# Substitutions in a nanobody against a DUF6894 protein

The target, a DUF6894 domain-containing protein from Rhizobiaceae: MPHFYFNLVDHEGFSGGEEAYAFPDVATALVEAEIVLAEMALDGLPQGPLGRLEVEVLDEARVCVGKVSLELRRQIFP

The starting nanobody: QVQLVESGGGLVQAGGSLRLSCTASGYTLSRYTRAWYRQAPGKERELVAAIEVDGDINYADSVKGRFTISRDNTKNTVSLQMDSLKPEDTAVYYCNAEKKSKRLDLSYHFWGQGTQVTVSS

Predicted complex (target, then binder):
Amino acid sequence: MPHFYFNLVDHEGFSGGEEAYAFPDVATALVEAEIVLAEMALDGLPQGPLGRLEVEVLDEARVCVGKVSLELRRQIFP
Amino acid sequence: QVQLVESGGGLVQAGGSLRLSCTASGYTLSRYTRAWYRQAPGKERELVAAIEVDGDINYADSVKGRFTISRDNTKNTVSLQMDSLKPEDTAVYYCNAEKKSKRLDLSYHFWGQGTQVTVSS
């Protein structure tokens, strides 16, 4: 079963685990990344012009093979 | 956008005390782990104290019994009372707020700018 690494990325920096996680394929790994982003968003999405969270999925060679992102835009009309 | 502002640093004699404070603007960080880290010249940044969402507290072994972390969610503030200070405590102290995911050991951080603490012998 292939293994993947995950990084959480924003404008302030990023964090990534040193551990790999086993998934059947990239598509399944991306679904897990989507769940992580939903969990992070439960306490509120980043706001403002740079409010974005992204999870990168990397293969065993640390090459990026997929990404999932969330972004909140808010506009108040006069 | 969240900003963390530290205060309370400075110069103090060995054996003295300081109280650091960190106030967040923007979001209320009541659902975040709040922590203090420090970094001395030539050393890696290290955890000093953390207070979890559920109130669990962790201290570095080097500060246990001397430092006390507390939080006030109504003021969006975390504080560090530092007693019996030693020259080895000299460092830049950083306020931190962290939201962790249980699934993949990923986290989202906010950091303060840091405040200098200098303990003279």

The target site combined strand residues (F6, L8, D10, L53), a loop stretch (G16 to E19) and a helical surface (E32 to L42) running into another loop (D43 to Q47). It mixed hydrophobic patches with many acidic side chains.

Every structure and binding outcome here was computed, not measured. Residues are numbered sequentially along each chain, not by an antibody scheme. All substitutions were in the binder, whose starting sequence served as the first running best.

## Design 1: Y27I, R103F and D105S

Y27 lay in CDR1, and R103 and D105 in CDR3. The starting binder had no reliable placement, so their partners were unknown. Applied to the running best, these substitutions were predicted to disfavor binding. The placement remained uncertain, leaving no contacts to explain why.

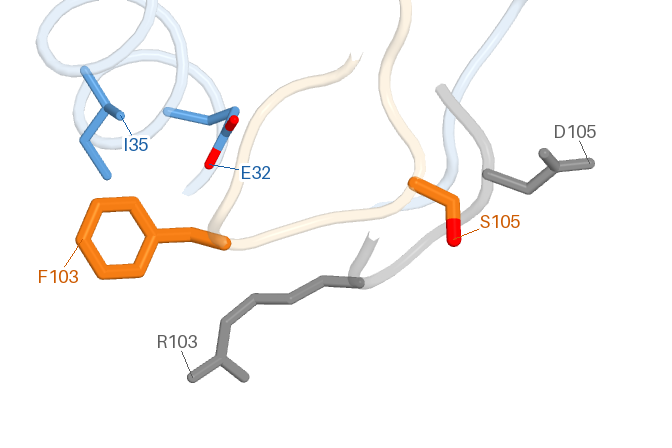
R103F and D105S near target E32 and I35, with the old binder laid onto the new pose; in close-ups, old side chains are gray, new ones orange and target residues blue. In every panel, a dashed line is a polar contact in that particular model; some don't hold up in repeat predictions, and the text doesn't count them.

## Design 2: Y27F

This substitution removed the hydroxyl from Y27, whose contacts were still unknown. In this binder, it made no clear difference to predicted binding. F27 found no consistent partner on the target, and the starting sequence stayed.

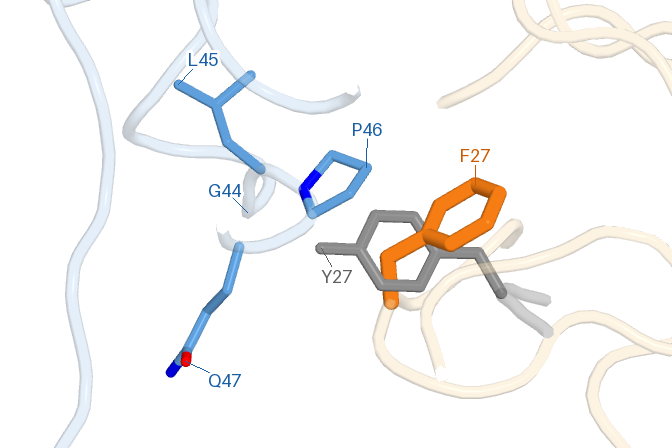
Y27F with target G44, L45, P46 and Q47.

## Design 3: R31I, R103T and L104A

R31 in CDR1 and R103 and L104 in CDR3, none with known contacts, gave way to smaller, uncharged residues. The modelled interface was plausibly less stable. Again the binder could not be placed with confidence, so the cause was unclear.

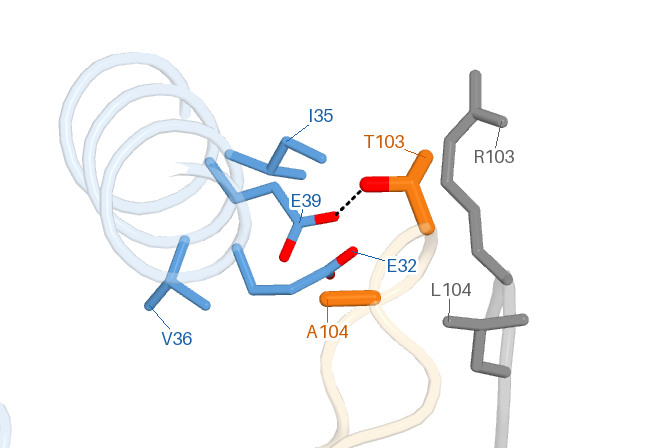
R103T and L104A near target E32, I35, V36 and E39, with the old binder laid onto the new pose.

## Design 4: Y108R

Y108 in CDR3, also without known partners, became arginine. Applied to the running best, this was predicted to favor binding strongly, and the design became the new running best.

R108 formed a salt bridge with target D10, hydrogen-bonded to the backbone of M40 and G44, and lay against M40 and L53. Arginine probably suited this spot because its long stem can cover hydrophobic surface while its charged tip donates hydrogen bonds.

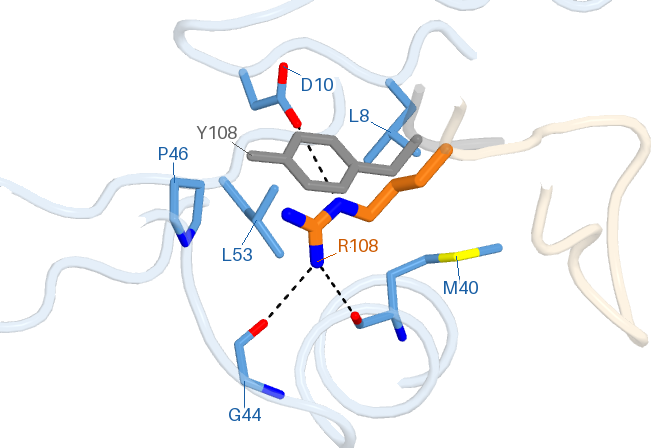
Y108R with target L8, D10, M40, G44 and L53.

## Design 5: K99R

K99 in CDR3 hydrogen-bonded to the backbone of target E39, rested against M40 and formed a salt bridge with D43. In this binder, K99R reduced predicted binding and was dropped.

R99 kept the salt bridge but lost the E39 and M40 contacts. That loss may have outweighed the relief of a close like-charge approach between binder D105 and target E19.

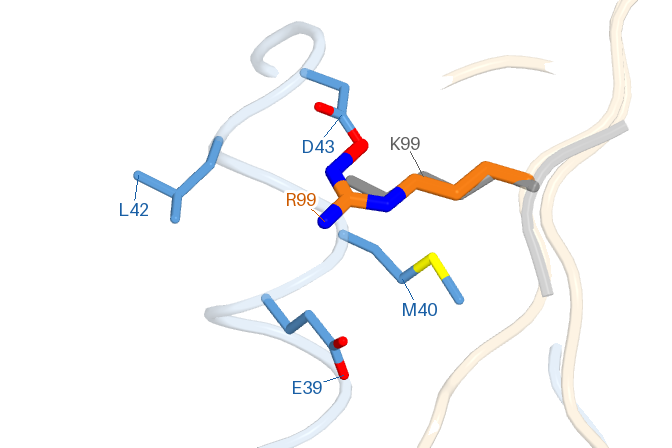
K99R with target E39, M40, L42 and D43.

## Design 6: Y32R and S101I

Y32 in CDR1 grazed target D43, and S101 in CDR3 hydrogen-bonded to target E39. After these substitutions, the modelled interface was plausibly much less stable.

R32 formed a salt bridge with target D43, and I101 met L8, E39 and M40. However, the pose shifted, and binder K99 left target E39 and M40 and paired with D10. The new contacts may have come at the expense of a better overall fit, though neither substitution could be blamed alone.

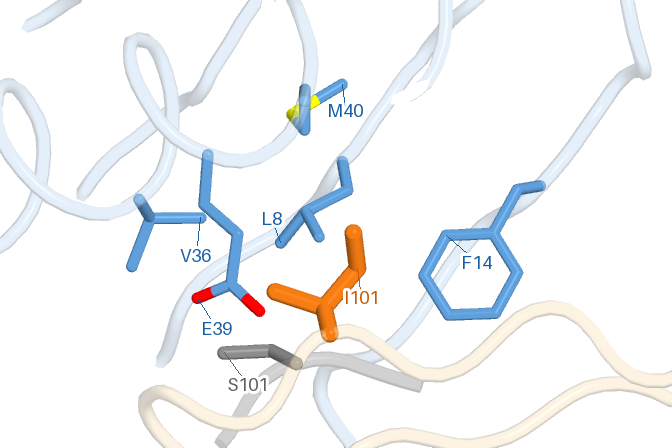
S101I with target L8, F14, V36, E39 and M40.

## Design 7: L106Y

L106 in CDR3 sat against the target's strand residues F6, N7 and L8. Applied to the running best, L106Y was predicted to disfavor binding strongly. The binder no longer had a dependable pose. A bulky ring with a polar tip probably fitted this largely hydrophobic patch poorly.

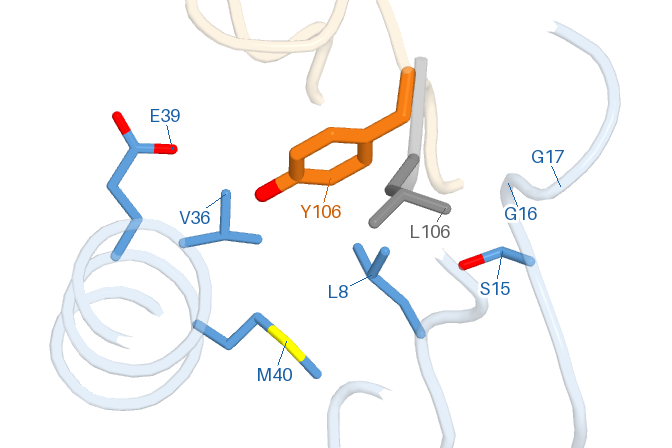
L106Y with target L8, G16, V36 and M40.

## Design 8: Y27F

Y27, now in a binder carrying R108, lay against target D43 and G44. In this binder, Y27F left predicted binding about the same and was not kept. F27 only brushed those residues, while binder T28 gained a backbone hydrogen bond with target D43, perhaps offsetting the looser contact.

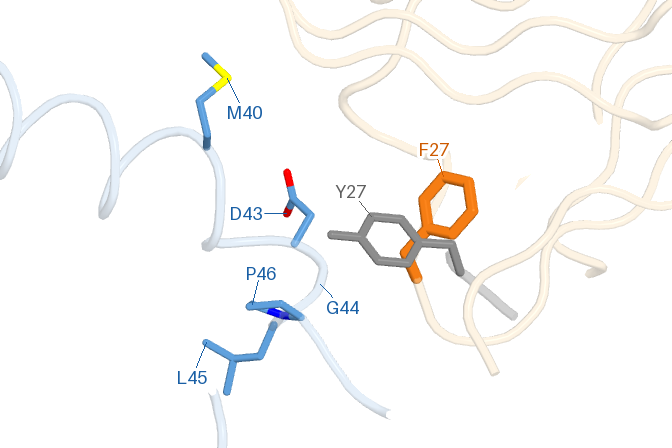
Y27F with target D43, G44, L45 and P46.

## Design 9: L106I and H109Q

In CDR3, L106 contacted target F6, N7 and L8, while H109 skimmed target F14. The modelled interface after both substitutions was plausibly more stable, and this became the running best.

I106 kept the strand contacts and also reached target V36 and M40 on the helix, whereas Q109 had no lasting partner. Isoleucine's branching may have filled the space between strand and helix better, although the two substitutions were not separated.

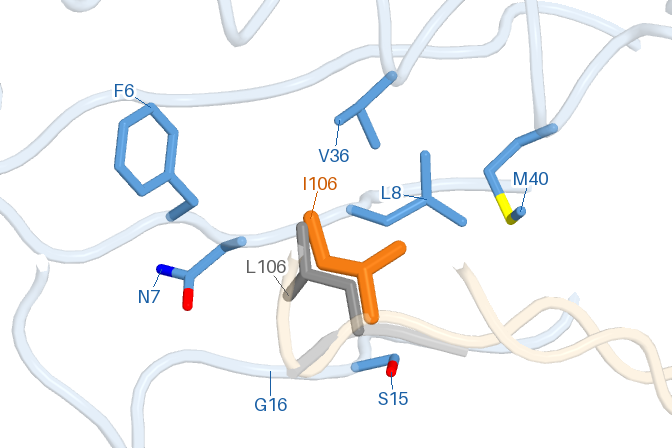
L106I with target F6, N7, L8, V36 and M40.

## Design 10: Y32F and F110G

Y32 lightly touched target M40, L42 and D43, and F110 in CDR3 grazed target E12. Applied to the running best, the pair was predicted to be roughly neutral and was not kept.

F32 settled against target D43, and G110 made no regular contact. Binder R108 lost its salt bridge with target D10 but gained contact with M40. Either the changes balanced, or that bridge mattered little.

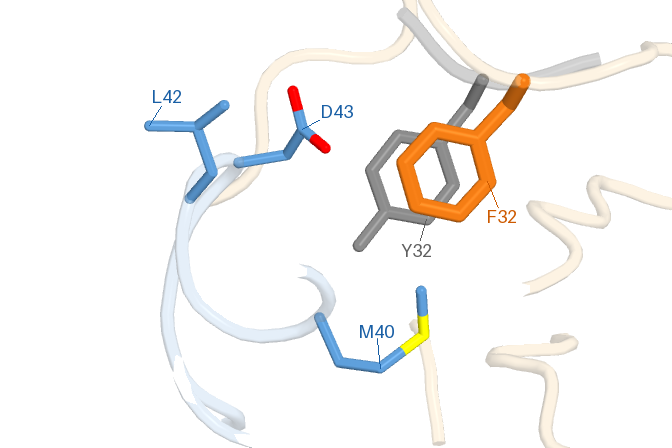
Y32F with target M40, L42 and D43.

## Design 11: L104W and I106F

L104 nestled against target F6, Y21, E32 and V36, and I106 spanned the neighboring strand and helix. In this binder, the two aromatic substitutions sharply reduced predicted binding. No trustworthy pose remained. The rings may have overfilled the hydrophobic surface, consistent with L106Y, but their separate effects were unknown.

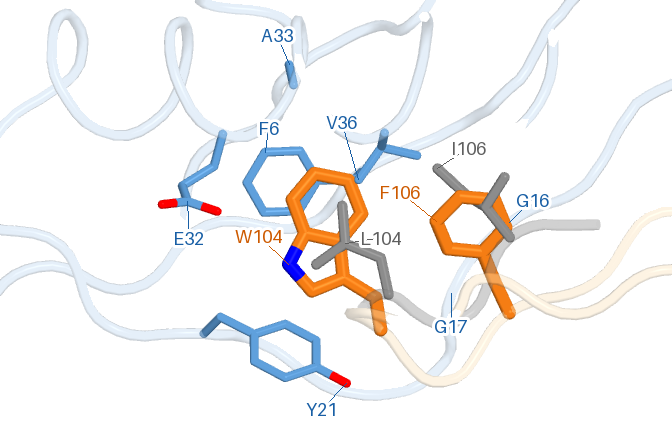
L104W and I106F with target F6, Y21, E32 and V36.

## Design 12: Y27F, D105S and I106F

Y27 now lay along target D43 to Q47, hydrogen-bonding to Q47 and the L45 backbone. D105 hydrogen-bonded to the backbone of target G17, E18 and E19, and I106 bridged strand and helix. The modelled interface after these substitutions was plausibly far less stable.

F27 lost consistent contact. S105 bonded to target E19 and Y21 but lacked the backbone network, and F106 no longer reached target N7 or M40. Any of these losses could have contributed.

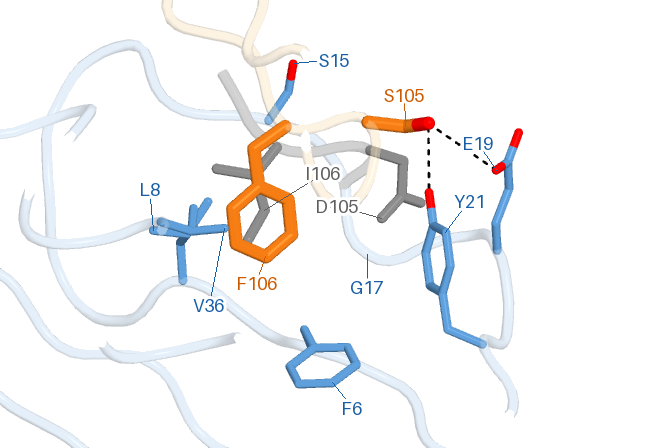
D105S and I106F with target F6, L8, G17, E19, Y21 and V36.

## Design 13: R31E

R31 lay against target L42 and formed a salt bridge with D43. Applied to the running best, this charge reversal was predicted to be about neutral and was not adopted.

E31 had no steady partner, while binder Y32 made fuller contact with target D43. The bridge was probably dispensable, as exposed ion pairs often are when water competes for both charges.

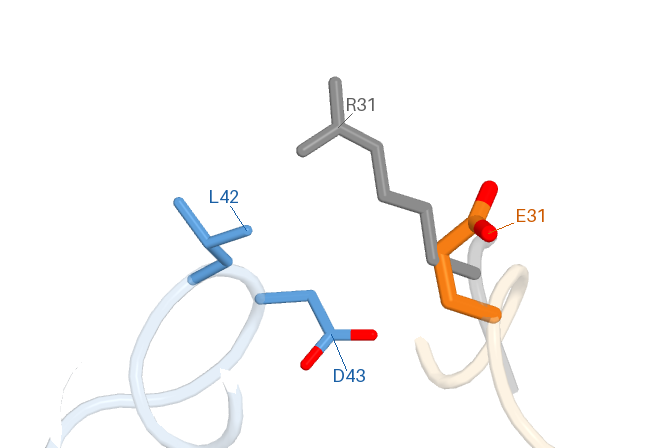
R31E with target L42 and D43.

## Design 14: K100E, I106L and Q109D

In CDR3, K100 brushed target E39 and M40, I106 touched both strand and helix, and Q109 had no regular partner. In this binder, the three substitutions greatly reduced predicted binding.

E100 and D109 made only glancing contacts, and L106 lost target N7, V36 and M40. Hydrogen bonds from binder K102 to target E39, and from binder D105 to target E18 and E19, also disappeared. Added negative charge near an acidic site and poorer packing were both possible causes.

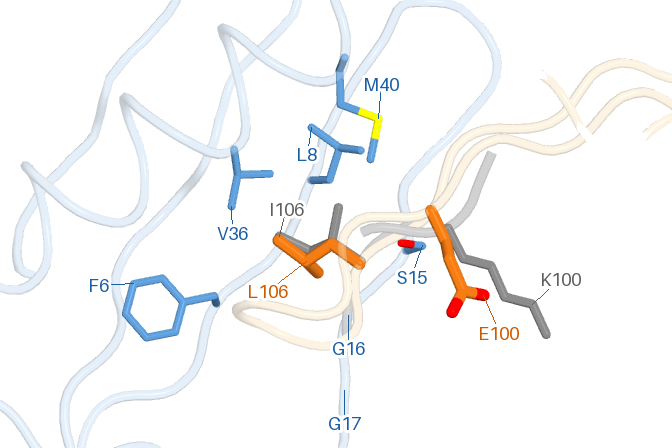
K100E and I106L with target F6, L8, G16, V36 and M40.

## Design 15: Y27F and D105L

Y27 hydrogen-bonded to target L45 and Q47, while D105 engaged the backbone of target G17 to E19. The modelled interface after these substitutions was plausibly much less stable.

F27 only grazed target D43. L105 touched target E19 and kept its backbone bond to Y21, but its side chain could not accept hydrogen bonds. Y27F had been neutral in earlier binders, which cast suspicion on D105L, although Y27 had more to lose here.

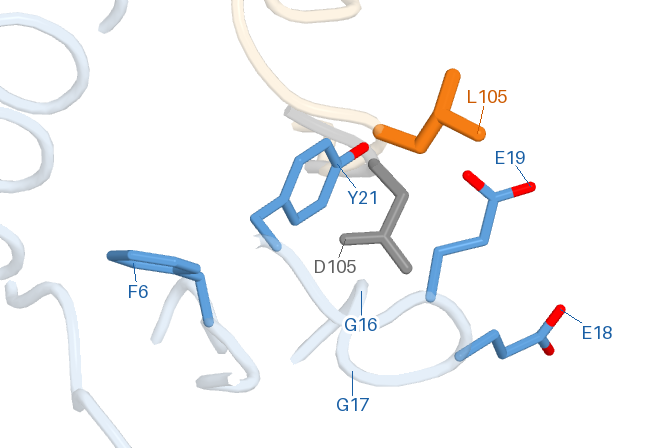
D105L with target G16, G17, E18, E19 and Y21.

## Design 16: R31E, Y32L and K99R

R31 formed a salt bridge with target D43, Y32 skimmed target M40, L42 and D43, and K99 contacted target M40 and the E39 backbone. Applied to the running best, the three substitutions were predicted to favor binding, giving a new running best.

E31 made no stable contact, and L32 rested on target D43. R99 covered target M40 and L42 and formed a salt bridge with D43. Binder Q1 and V2 also joined in, at target G44 and D43.

K99R alone had hurt an earlier binder, where it lost M40, and R31E alone had been neutral. The benefit may therefore have depended on context, perhaps with the smaller L32 making room for R99.

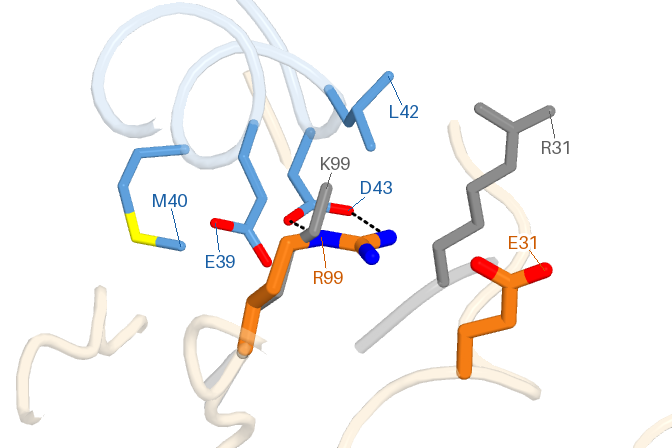
R31E and K99R with target E39, M40, L42 and D43.

## Design 17: L104V and R108L

L104 contacted target F6, Y21, E32 and V36. R108 lay against target L8, M40 and L53 and hydrogen-bonded to the M40 and G44 backbone. In this binder, the two substitutions markedly reduced predicted binding.

The binder adopted a different pose, with V104 at target E32 and I35, and L108 at target F6 and V36. Losing arginine's hydrogen bonds probably removed an anchor, though the shorter valine may also have mattered.

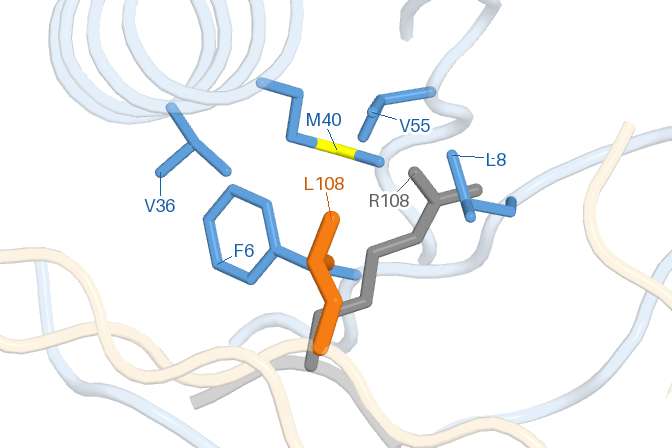
R108L with target F6, L8, V36 and M40, with the old binder laid onto the new pose.

## Design 18: S101I and F110Y

S101 hydrogen-bonded to target E39, and F110 rested against target D43. The modelled interface after these substitutions was plausibly far less stable. The binder's placement became uncertain, so contacts offered no explanation. Both designs containing S101I fared badly, suggesting a need for a small polar residue, but it was never tried alone.

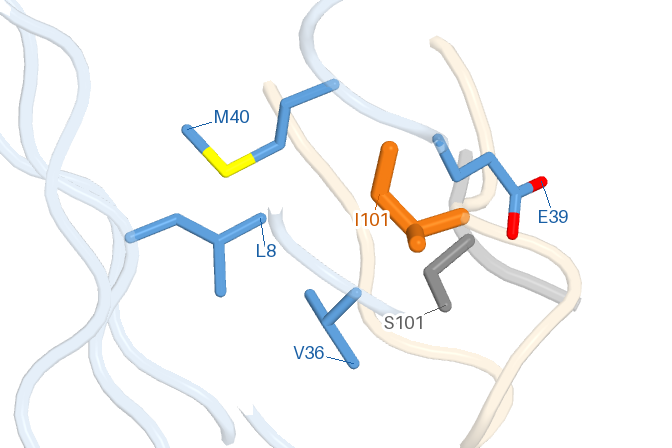
S101I with target L8, V36, E39 and M40.

## The overall best design

Design 16 was the overall best, carrying R31E, Y32L, K99R, L106I, Y108R and H109Q. It was predicted to bind far better than the start, with moderate confidence in the modelled interface.

Its sequence: QVQLVESGGGLVQAGGSLRLSCTASGYTLSELTRAWYRQAPGKERELVAAIEVDGDINYADSVKGRFTISRDNTKNTVSLQMDSLKPEDTAVYYCNAERKSKRLDISRQFWGQGTQVTVSS

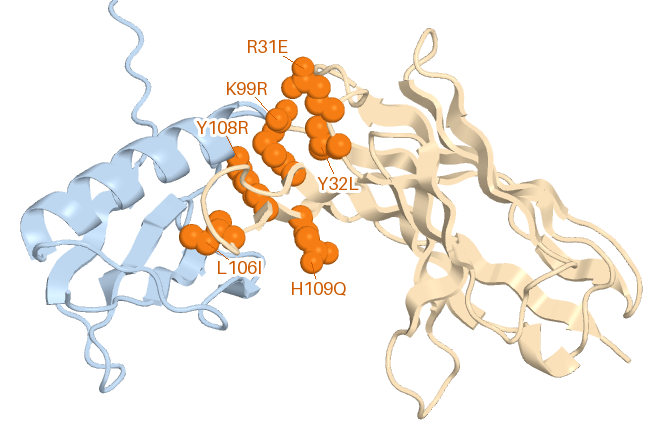
The final complex, with the target pale blue, the binder pale orange and side chains that differ from the start as orange spheres.

## What this target wants from a binder

The predictions favored an interface carried mainly by CDR3. The clearest preference was for arginine at binder position 108, reaching the backbone of target M40 and G44; its early salt bridge with D10 did not persist. Medium-sized aliphatic residues, L104 and I106, suited the hydrophobic surface around target F6, L8 and V36.

Polar contacts surrounded that core. The models favored keeping binder D105 against the backbone of target G17 to E19, S101 beside target E39, and R103 paired with target E32, though these positions were only changed in combinations. Binder R99 at target D43 was favored alongside E31 and L32, while Y27F and R31E alone mattered little.

The predictions argued against an aromatic ring at 106 and, less directly, against resizing 104, placing hydrophobic residues at 101, 105 or 108, or adding acidic residues at 100 and 109.